Biochemist: The target is an archaeal HTH iclR-type domain-containing protein.

Its sequence is: MQQLISGRKIEDDSRKDAILEVISDKYCRAILENSMEKPKSAMEISAETKIPISTVYRRLQTLHDNKLLGISGSISEDGKKYFLYKSRIKAIATSFNGGNIEVEVVPNIS

The starting minibinder is: NDHKYFAADLYGNSPAGRRERAEVYLYQFRDMMDHMREHGTEEELADGAELVRETEASLRELLAQ

Co-folded model of the target and the binder:
């Protein structure tokens, strides 16, 4: 089983379960991948992934609550504040080994 | 990454941080609804309105603590 080069092992079982549940969701995975390179608005994510905007917002909240997503602010041309979202992770590796699930996470430091 | 940024992540998951995020979300959702009235489907509008109601309810709950 290949270990991620810069991966950090998740030790807490309840944290492992939360991460696994979240990444089993195809919308969460698409949003994380789409937001790895630069911070993006929810509208940008929705347009690029073809996920309905309300679904994007619901998943962004879930991802942020699980510490997989960073939020920053931006200001529009008319002076309004809005959030930008960026994946905190680049990769997750999971394995089932000797009756245990192992989870490793590679942080996104870009 | 030429966007102007503010420290949204410094809010954290404390009750105060969740309130601040809910307020910014309500602002964004209402702006989203304005955009969707021009370009969205009726289903998207209904879904967006539900997000607004849920966020308002969450904010009321957080303020009552």
């Amino acid at each position: 089983m290949q270990q991620l080069i810069s991966g950090r092992k998740i030790e807490d079982d309840s944290r492992k379960d939360a991460i696994l549940e979240v990444i089993s969701d195809k919308y969460c995975r698409a949003i994380l991948e789409n937001s790895m390179e630069k911070p993006k608005s929810a509208m940008e994510i929705s347009a690029e992934t073809k996920i309905p905007i309300s679904t994007v917002y619901r998943r962004l909240q879930t991802l942020h609550d699980n510490k997989l997503l960073g939020i920053s602010g931006s200001i529009s041309e008319d002076g309004k504040k809005y959030f930008l979202y960026k994946s905190r992770i680049k990769a997750i590796a999971t394995s089932f080994n000797g009756g245990n699930i192992e989870v490793e996470v590679v942080p996104n430091i870009s | 990454n030429d966007h102007k940024y503010f420290a949204a992540d410094l809010y954290g998951n404390s009750p105060a941080g969740r309130r601040e995020r809910a307020e910014v979300y309500l602002y964004q959702f209402r702006d989203m609804m304005d955009h969707m009235r021009e370009h969205g489907t009726e289903e998207e509008l209904a879904d967006g309105a539900e997000l607004v109601r849920e966020t308002e309810a969450s904010l009321r709950e957080l303020l009552a603590q």

Structural biologist: All the structures and binding outcomes here are computed predictions, and none has been measured.

Biochemist: The first trial makes F6->H, D9->W and Q28->W in the binder. F6 grazes target S72 and G73, D9 bonds with target H64 and R88, and Q28 lies against target Y82 and F83, hydrogen-bonding to the latter's backbone. Do these mutations favour binding or disfavour it?

Structural biologist: They are predicted to disfavour it, so the starting design remains the parent. The variant cannot be placed reliably. Tryptophans may fit these polar sites poorly, but no single mutation can be blamed.

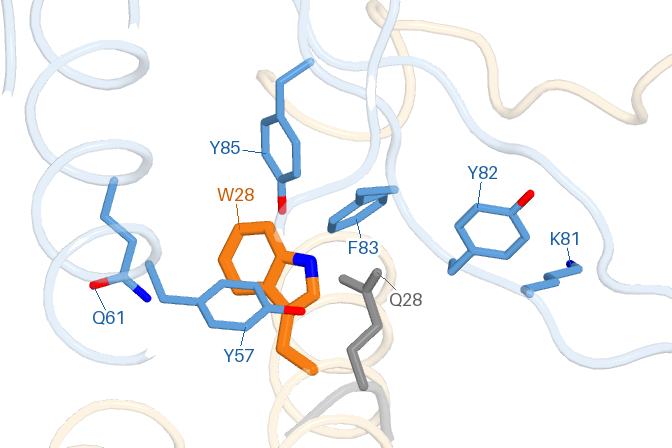
Q28->W laid onto the parent's pose, with the old side chain gray, the new one orange, and target residues including Y82 and F83 blue. Here and below, any dashes link polar atoms that lie close in one sampled model; only those that persist from model to model count as bonds in the text.

Biochemist: Binder H3, in helix 1, has no lasting contact with the target. What does H3->R do to the strength of the complex?

Structural biologist: It strengthens the modelled complex, and this variant becomes the parent. R3 brushes target S74 and I75, while binder Y25 gains packing against target Y85. Arginine's reach may help, though such light contact explains little.

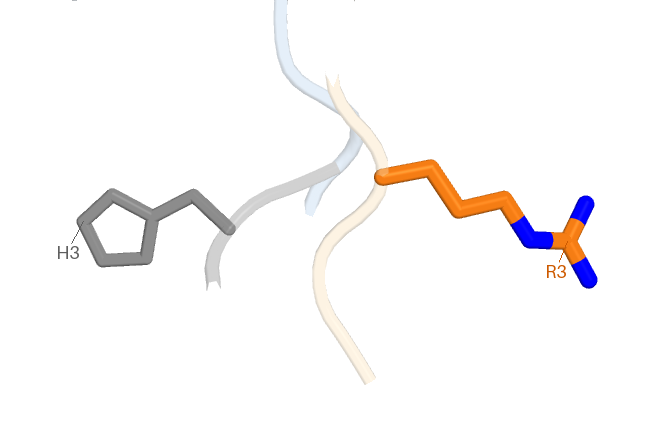
H3->R, with the old binder laid onto the new pose and no target residue near enough to draw.

Biochemist: Binder F29, in helix 2, rests on target Y57. Does F29->M weaken the interaction?

Structural biologist: No, the predicted interaction is essentially unaffected, and the parent stays. M29 still meets target Y57, although binder Y25 trades some packing for hydrogen bonds. A flexible hydrophobic chain can apparently stand in for the ring.

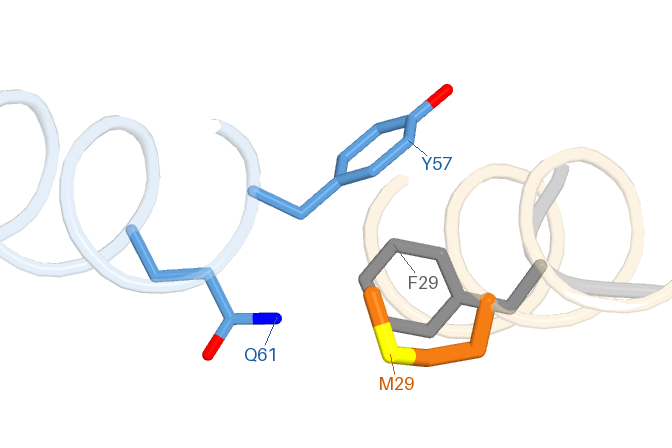
F29->M beside target Y57 and Q61, with the old binder laid onto the new pose.

Biochemist: Binder K4 and G48 skim target G73 and S54 respectively, and binder V24 sits against target F83. What's the effect of K4->F, V24->Y and G48->L?

Structural biologist: Negative, by prediction, so they are dropped. F4 reaches target I75, Y24 adds a hydrogen bond to target K81's backbone, and L48 remains peripheral. However, binder Y25 and Q28 lose aromatic contacts, suggesting that the added bulk unsettles helix 2.

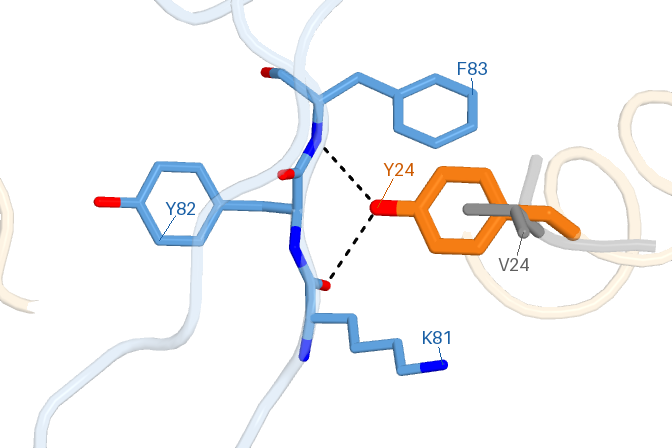
V24->Y beside target K81, Y82 and F83.

Biochemist: Binder loop residue N13 hydrogen-bonds to target D65's backbone. Binder D47, in helix 3, hydrogen-bonds to target S54 and pairs with target R58. What consequence do N13->K and D47->L have for binding?

Structural biologist: Predicted binding becomes far weaker, and the parent stays. No dependable pose emerges. Leucine cannot make aspartate's polar bonds, a plausible cause, though the loop mutation may contribute.

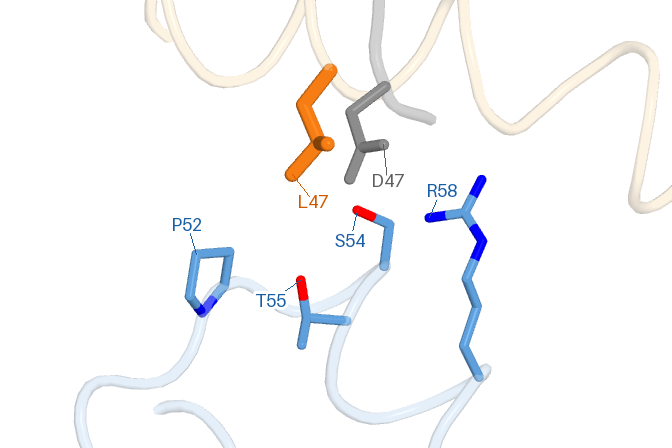
D47->L laid onto the parent's pose, near target P52, S54, T55 and R58.

Biochemist: Binder Y5 touches target K81 and shares a backbone hydrogen bond with target G73. Binder Y25 nestles among target Y57, Q61, F83 and Y85, hydrogen-bonding to the last. Do Y5->L and Y25->E favour binding or disfavour it?

Structural biologist: They disfavour it in the prediction, and neither is kept. The binder shifts, L5 has no steady partner, and E25 only grazes target F83. A carboxylate probably suits this aromatic patch poorly, though losing Y5 may matter too.

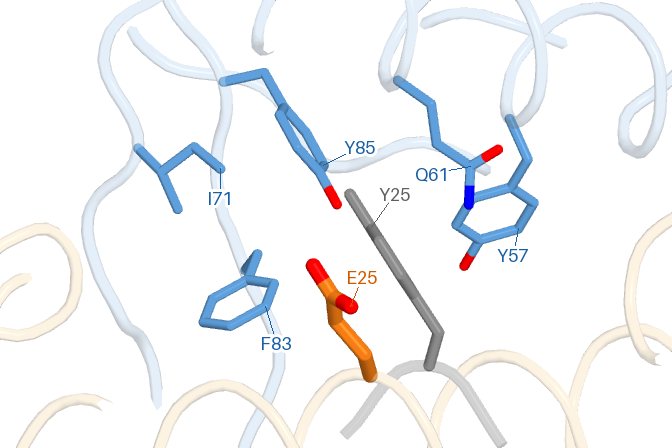
Y25->E among target Y57, Q61, I71, F83 and Y85.

Biochemist: Binder D2, in the N-terminal loop, makes no consistent target contact. What does D2->F do to the strength of the complex?

Structural biologist: It is predicted to weaken it, so D2 stays. F2 finds no steady partner either, and the salt bridge from binder D31 to target K80 disappears. The local contacts don't explain this result.

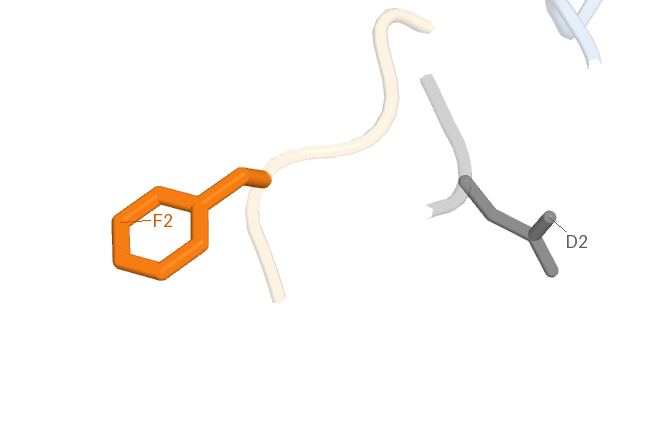
D2->F, with the old binder laid onto the new pose and no target residue within drawing range.

Biochemist: Binder F6 lies against target S72, and binder R21, in helix 2, against target H64 and F83. Do F6->L and R21->F weaken the interaction?

Structural biologist: No, the modelled interaction tightens greatly, giving a new parent. The pose shifts, with L6 against target H64 and I71, and F21 against target F83. Binder R3, L10 and E20 gain contacts with target Q61, S72 and K81 respectively, while binder Y25 loses several. The pair may seat the helices better on this hydrophobic stretch of strand, but their contributions aren't separated.

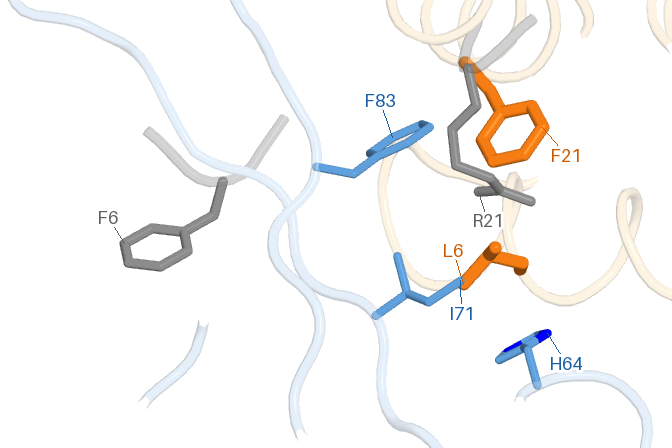
F6->L and R21->F near target H64, I71 and F83, with the old binder laid onto the new pose.

Biochemist: Binder F29 contacts target Y57, and binder M36 covers target I53 and S54. What's the effect of F29->D and M36->Q on binding?

Structural biologist: Strongly negative in the prediction, so both are discarded. D29 loses steady contact, while Q36 still meets target I53. This face of the target helix probably prefers nonpolar partners, since burying polar groups costs them their water.

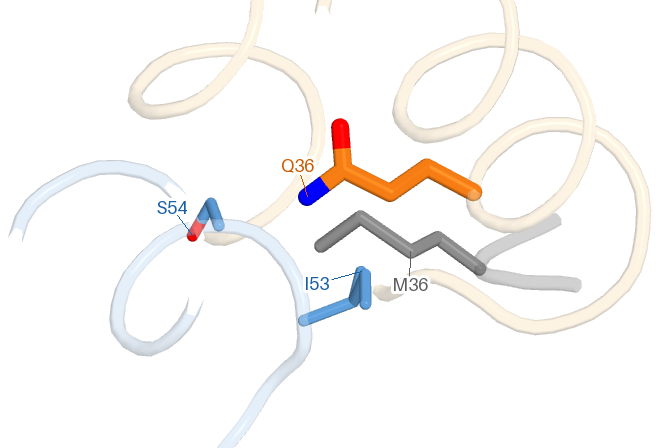
M36->Q beside target I53 and S54.

Biochemist: Binder Q28 rests against target Y82 and F83 and hydrogen-bonds to the F83 backbone. What consequence does Q28->L alone have?

Structural biologist: Computed binding becomes far weaker, and Q28 stays. There is no trustworthy pose to inspect. Leucine is similar in size but branched and nonpolar, so I infer that glutamine's shape or its amide matters beside this strand.

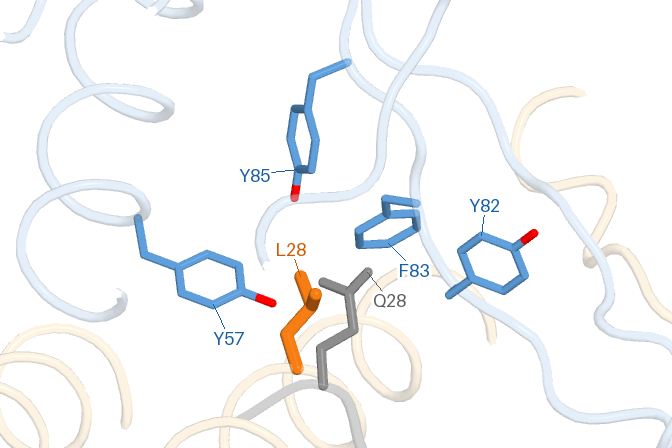
Q28->L laid onto the parent's pose, among target Y57, Y82, F83 and Y85.

Biochemist: Binder F21 leans on target F83. Does F21->V favour binding or disfavour it?

Structural biologist: Neither, it seems from the prediction, and the parent keeps F21. V21 hardly reaches target F83, which suggests that a large ring is dispensable here.

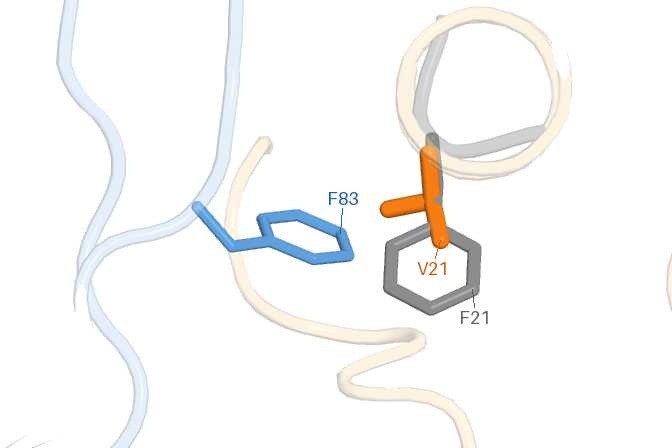
F21->V beside target F83.

Biochemist: Along binder helix 2, Y27 touches and hydrogen-bonds to target K80, F29 meets target Y57, and M36 meets target I53 and S54. What do Y27->D, F29->M and M36->I do to the strength of the complex?

Structural biologist: They strengthen it in the model, and all three enter the parent. Binder D27 and D31 both form salt bridges with target K80, while M29 and I36 keep target Y57 and I53 covered. Charge pairing or isoleucine's fit could be responsible; F29->M alone was neutral in an earlier parent.

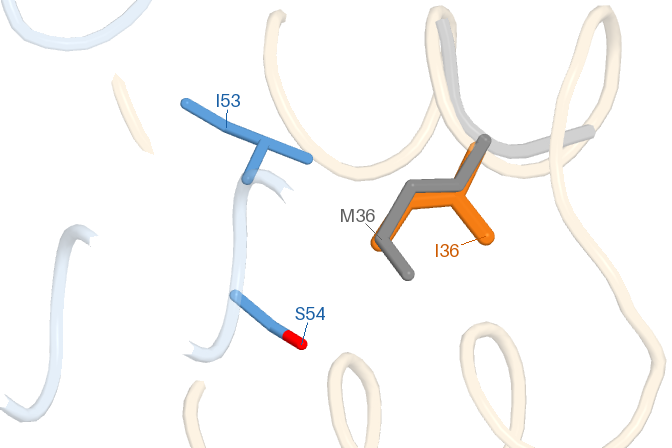
M36->I beside target I53 and S54.

Biochemist: Binder D2 now skims target H64, D65 and K67, and binder L51, in helix 3, sits among target S54, Y57 and R58. Do D2->W and L51->D weaken the interaction?

Structural biologist: Yes, the predicted weakening is large, and the parent stays. W2 engages target Q61, H64 and D65, and D51 forms a salt bridge with target R58. But leucine's broader packing is gone, and binder D47 loses its hydrogen bonds. Those losses may outweigh the new contacts.

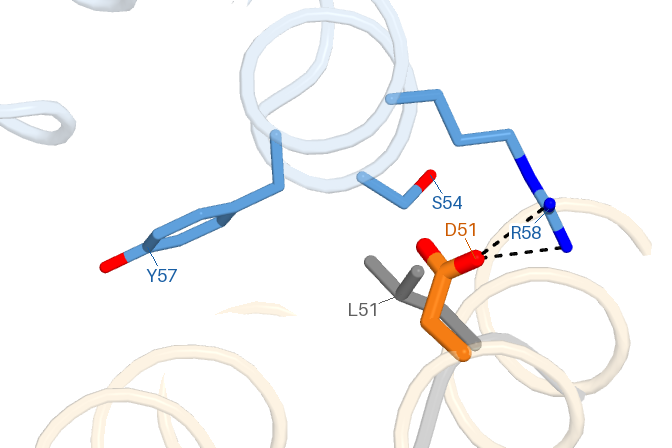
L51->D beside target S54, Y57 and R58.

Biochemist: Binder D27 and D31 pair with target K80, and binder Q28 touches target Y82. What's the effect of D27->H, Q28->F and D31->N?

Structural biologist: Strongly negative, as computed, so none is kept. The binder's placement is uncertain. Replacing Q28 is a likely cause, given the leucine result, but both acids are removed as well.

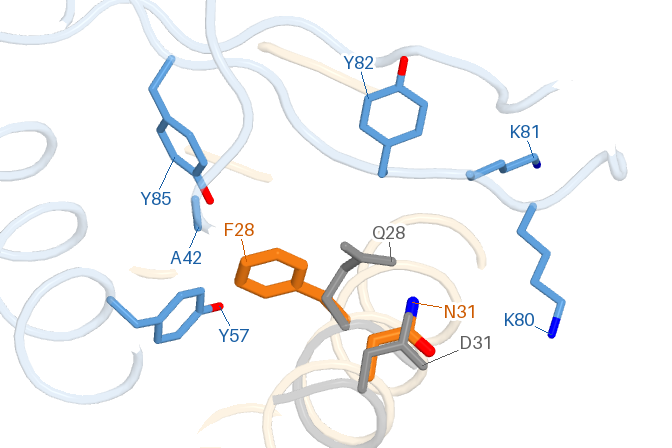
Q28->F and D31->N with target residues including Y57, K80 and Y82.

Biochemist: Binder R3 hydrogen-bonds to target Q61, binder Y25 rests on target F83, and binder G48 grazes target S54. What consequence do R3->L, Y25->M and G48->Q have?

Structural biologist: Binding is expected to become far weaker, and the parent stands. L3 loses contact, M25 meets target Y57 and F83, and Q48 only brushes target I53 and S54. Neighbouring binder D47 loses its hydrogen bonds, so a side chain at 48 may disturb helix 3, though that mutation isn't isolated.

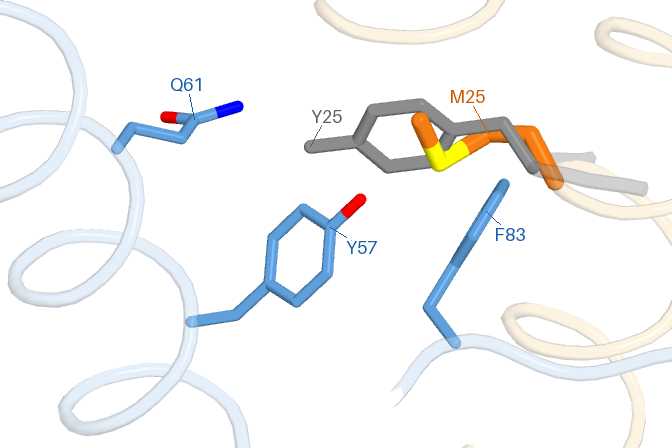
Y25->M beside target Y57, Q61 and F83.

Biochemist: Binder D31 has that salt bridge to target K80. Does D31->F favour binding or disfavour it?

Structural biologist: It disfavours predicted binding, so D31 stays. F31 lies against target M43 instead, and binder E20 loses its packing with target K81. The ring apparently does not repay the lost charge pair and the disturbance along the helix.

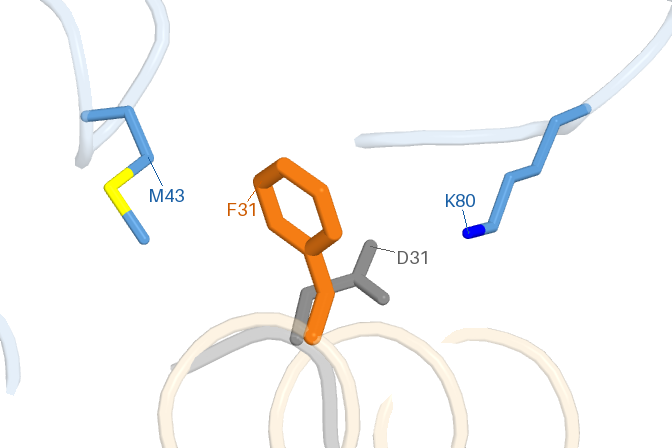
D31->F near target M43 and K80.

Biochemist: Binder R3 bonds to target Q61, and binder V24 fits against target K81, Y82 and F83. What do R3->H and V24->F do to the strength of the complex?

Structural biologist: They greatly weaken the modelled complex and are dropped. H3 scarcely reaches target Q61, and F24 keeps only target K81. A ring may be too bulky against this strand, consistent with the trial containing V24->Y, although both involve other mutations.

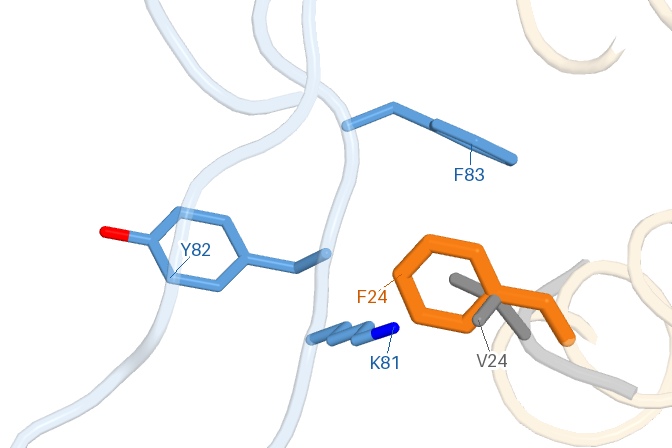
V24->F beside target K81, Y82 and F83.

Biochemist: Binder D2 lightly touches target H64, D65 and K67, binder Q28 meets target Y82, and binder D47 bonds to target S54 and R58. Do D2->E, Q28->D and D47->Y weaken the interaction?

Structural biologist: Yes, severely in the prediction, and the parent stays. The pose shifts: E2 has no steady contact, D28 moves to target Y57, and Y47 merely rests on target S54. Losing both the target Y82 contact and the bonds to target R58 probably loosens helices 2 and 3 together.

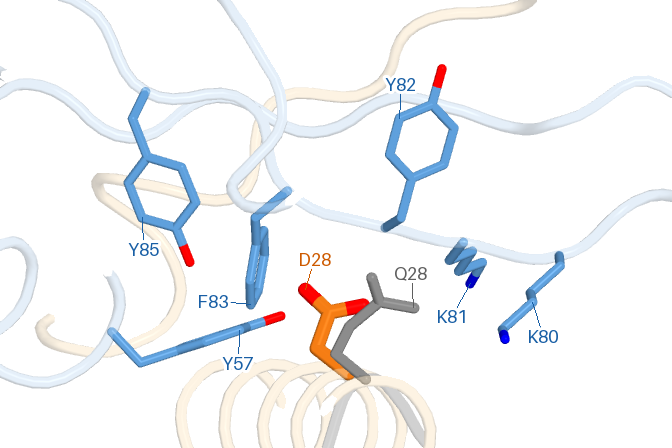
Q28->D with target residues including Y57, Y82 and F83.

Biochemist: Binder R3 bonds to target Q61, binder D27 pairs with target K80, and binder E44, in helix 3, touches target P52. What's the effect of R3->M, D27->K and E44->R?

Structural biologist: Neutral, by prediction, so the parent is retained. M3 loses contact, K27 puts a like charge beside target K80, and binder D31 loses its salt bridge. R44 keeps target P52 and adds hydrogen bonds to target S54 and T55. These may offset the losses, or the lost bonds may matter little.

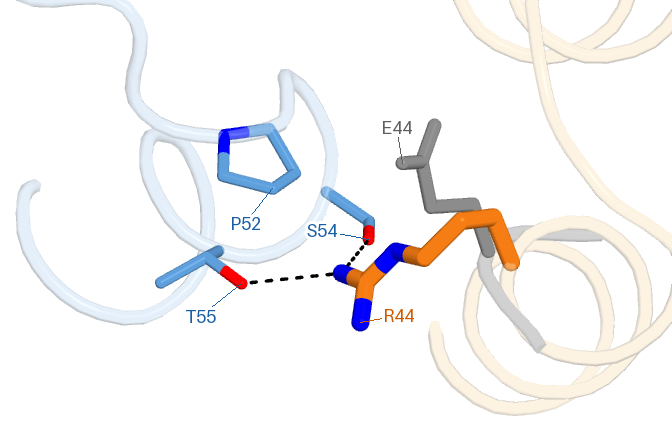
E44->R beside target P52, S54 and T55.

Biochemist: Which design is best overall?

Structural biologist: The one carrying H3->R, F6->L, R21->F, Y27->D, F29->M and M36->I. It is predicted to bind far better than the start, with a confidently modelled interface.

Its sequence is: NDRKYLAADLYGNSPAGRREFAEVYLDQMRDMMDHIREHGTEEELADGAELVRETEASLRELLAQ

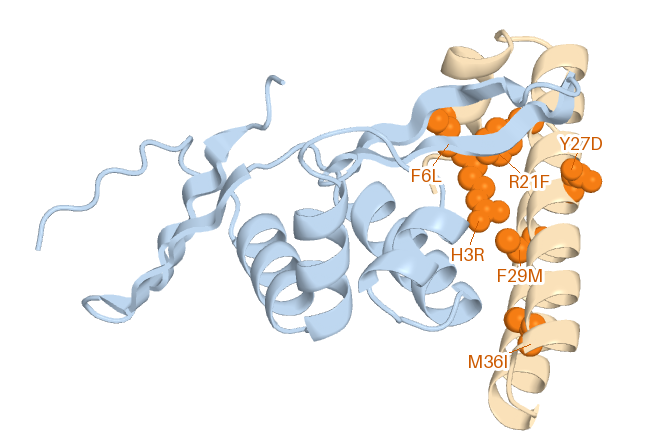
The whole final complex, with the target pale blue, the binder pale orange, and side chains that differ from the start as orange spheres.

Biochemist: What does this target want from a binder?

Structural biologist: The predictions favour hydrophobic cover over two patches. On the target's strands, around I71 and F83, the binder supplies L6, L10, F21, V24 and Y25, with valine also tolerated at 21. On the target helix bearing I53 and Y57, it supplies M29, M32, I36 and L51, with phenylalanine also serving at 29. Between the patches, binder position 28 favours glutamine: every variant replacing it fares worse, including leucine alone.

Around that core, the predictions favour acids facing the target's basic residues: binder D47 and E54 by target R58, binder D27 and D31 by target K80, and binder E20 by target K81. Of these acids, only D31 is replaced on its own, and the bridges to target K80 can be lost without net cost in one combination.

They argue against acids at binder positions 25, 29 and 51, rings at 24, larger residues at 48, and hydrophobic replacements for D47, though all that evidence comes from combined mutations. Phenylalanine at binder position 2 or 31 lowers predicted binding by itself. New contacts seldom help when they come at the expense of the snug packing of helix 2 or the polar bonds of helix 3.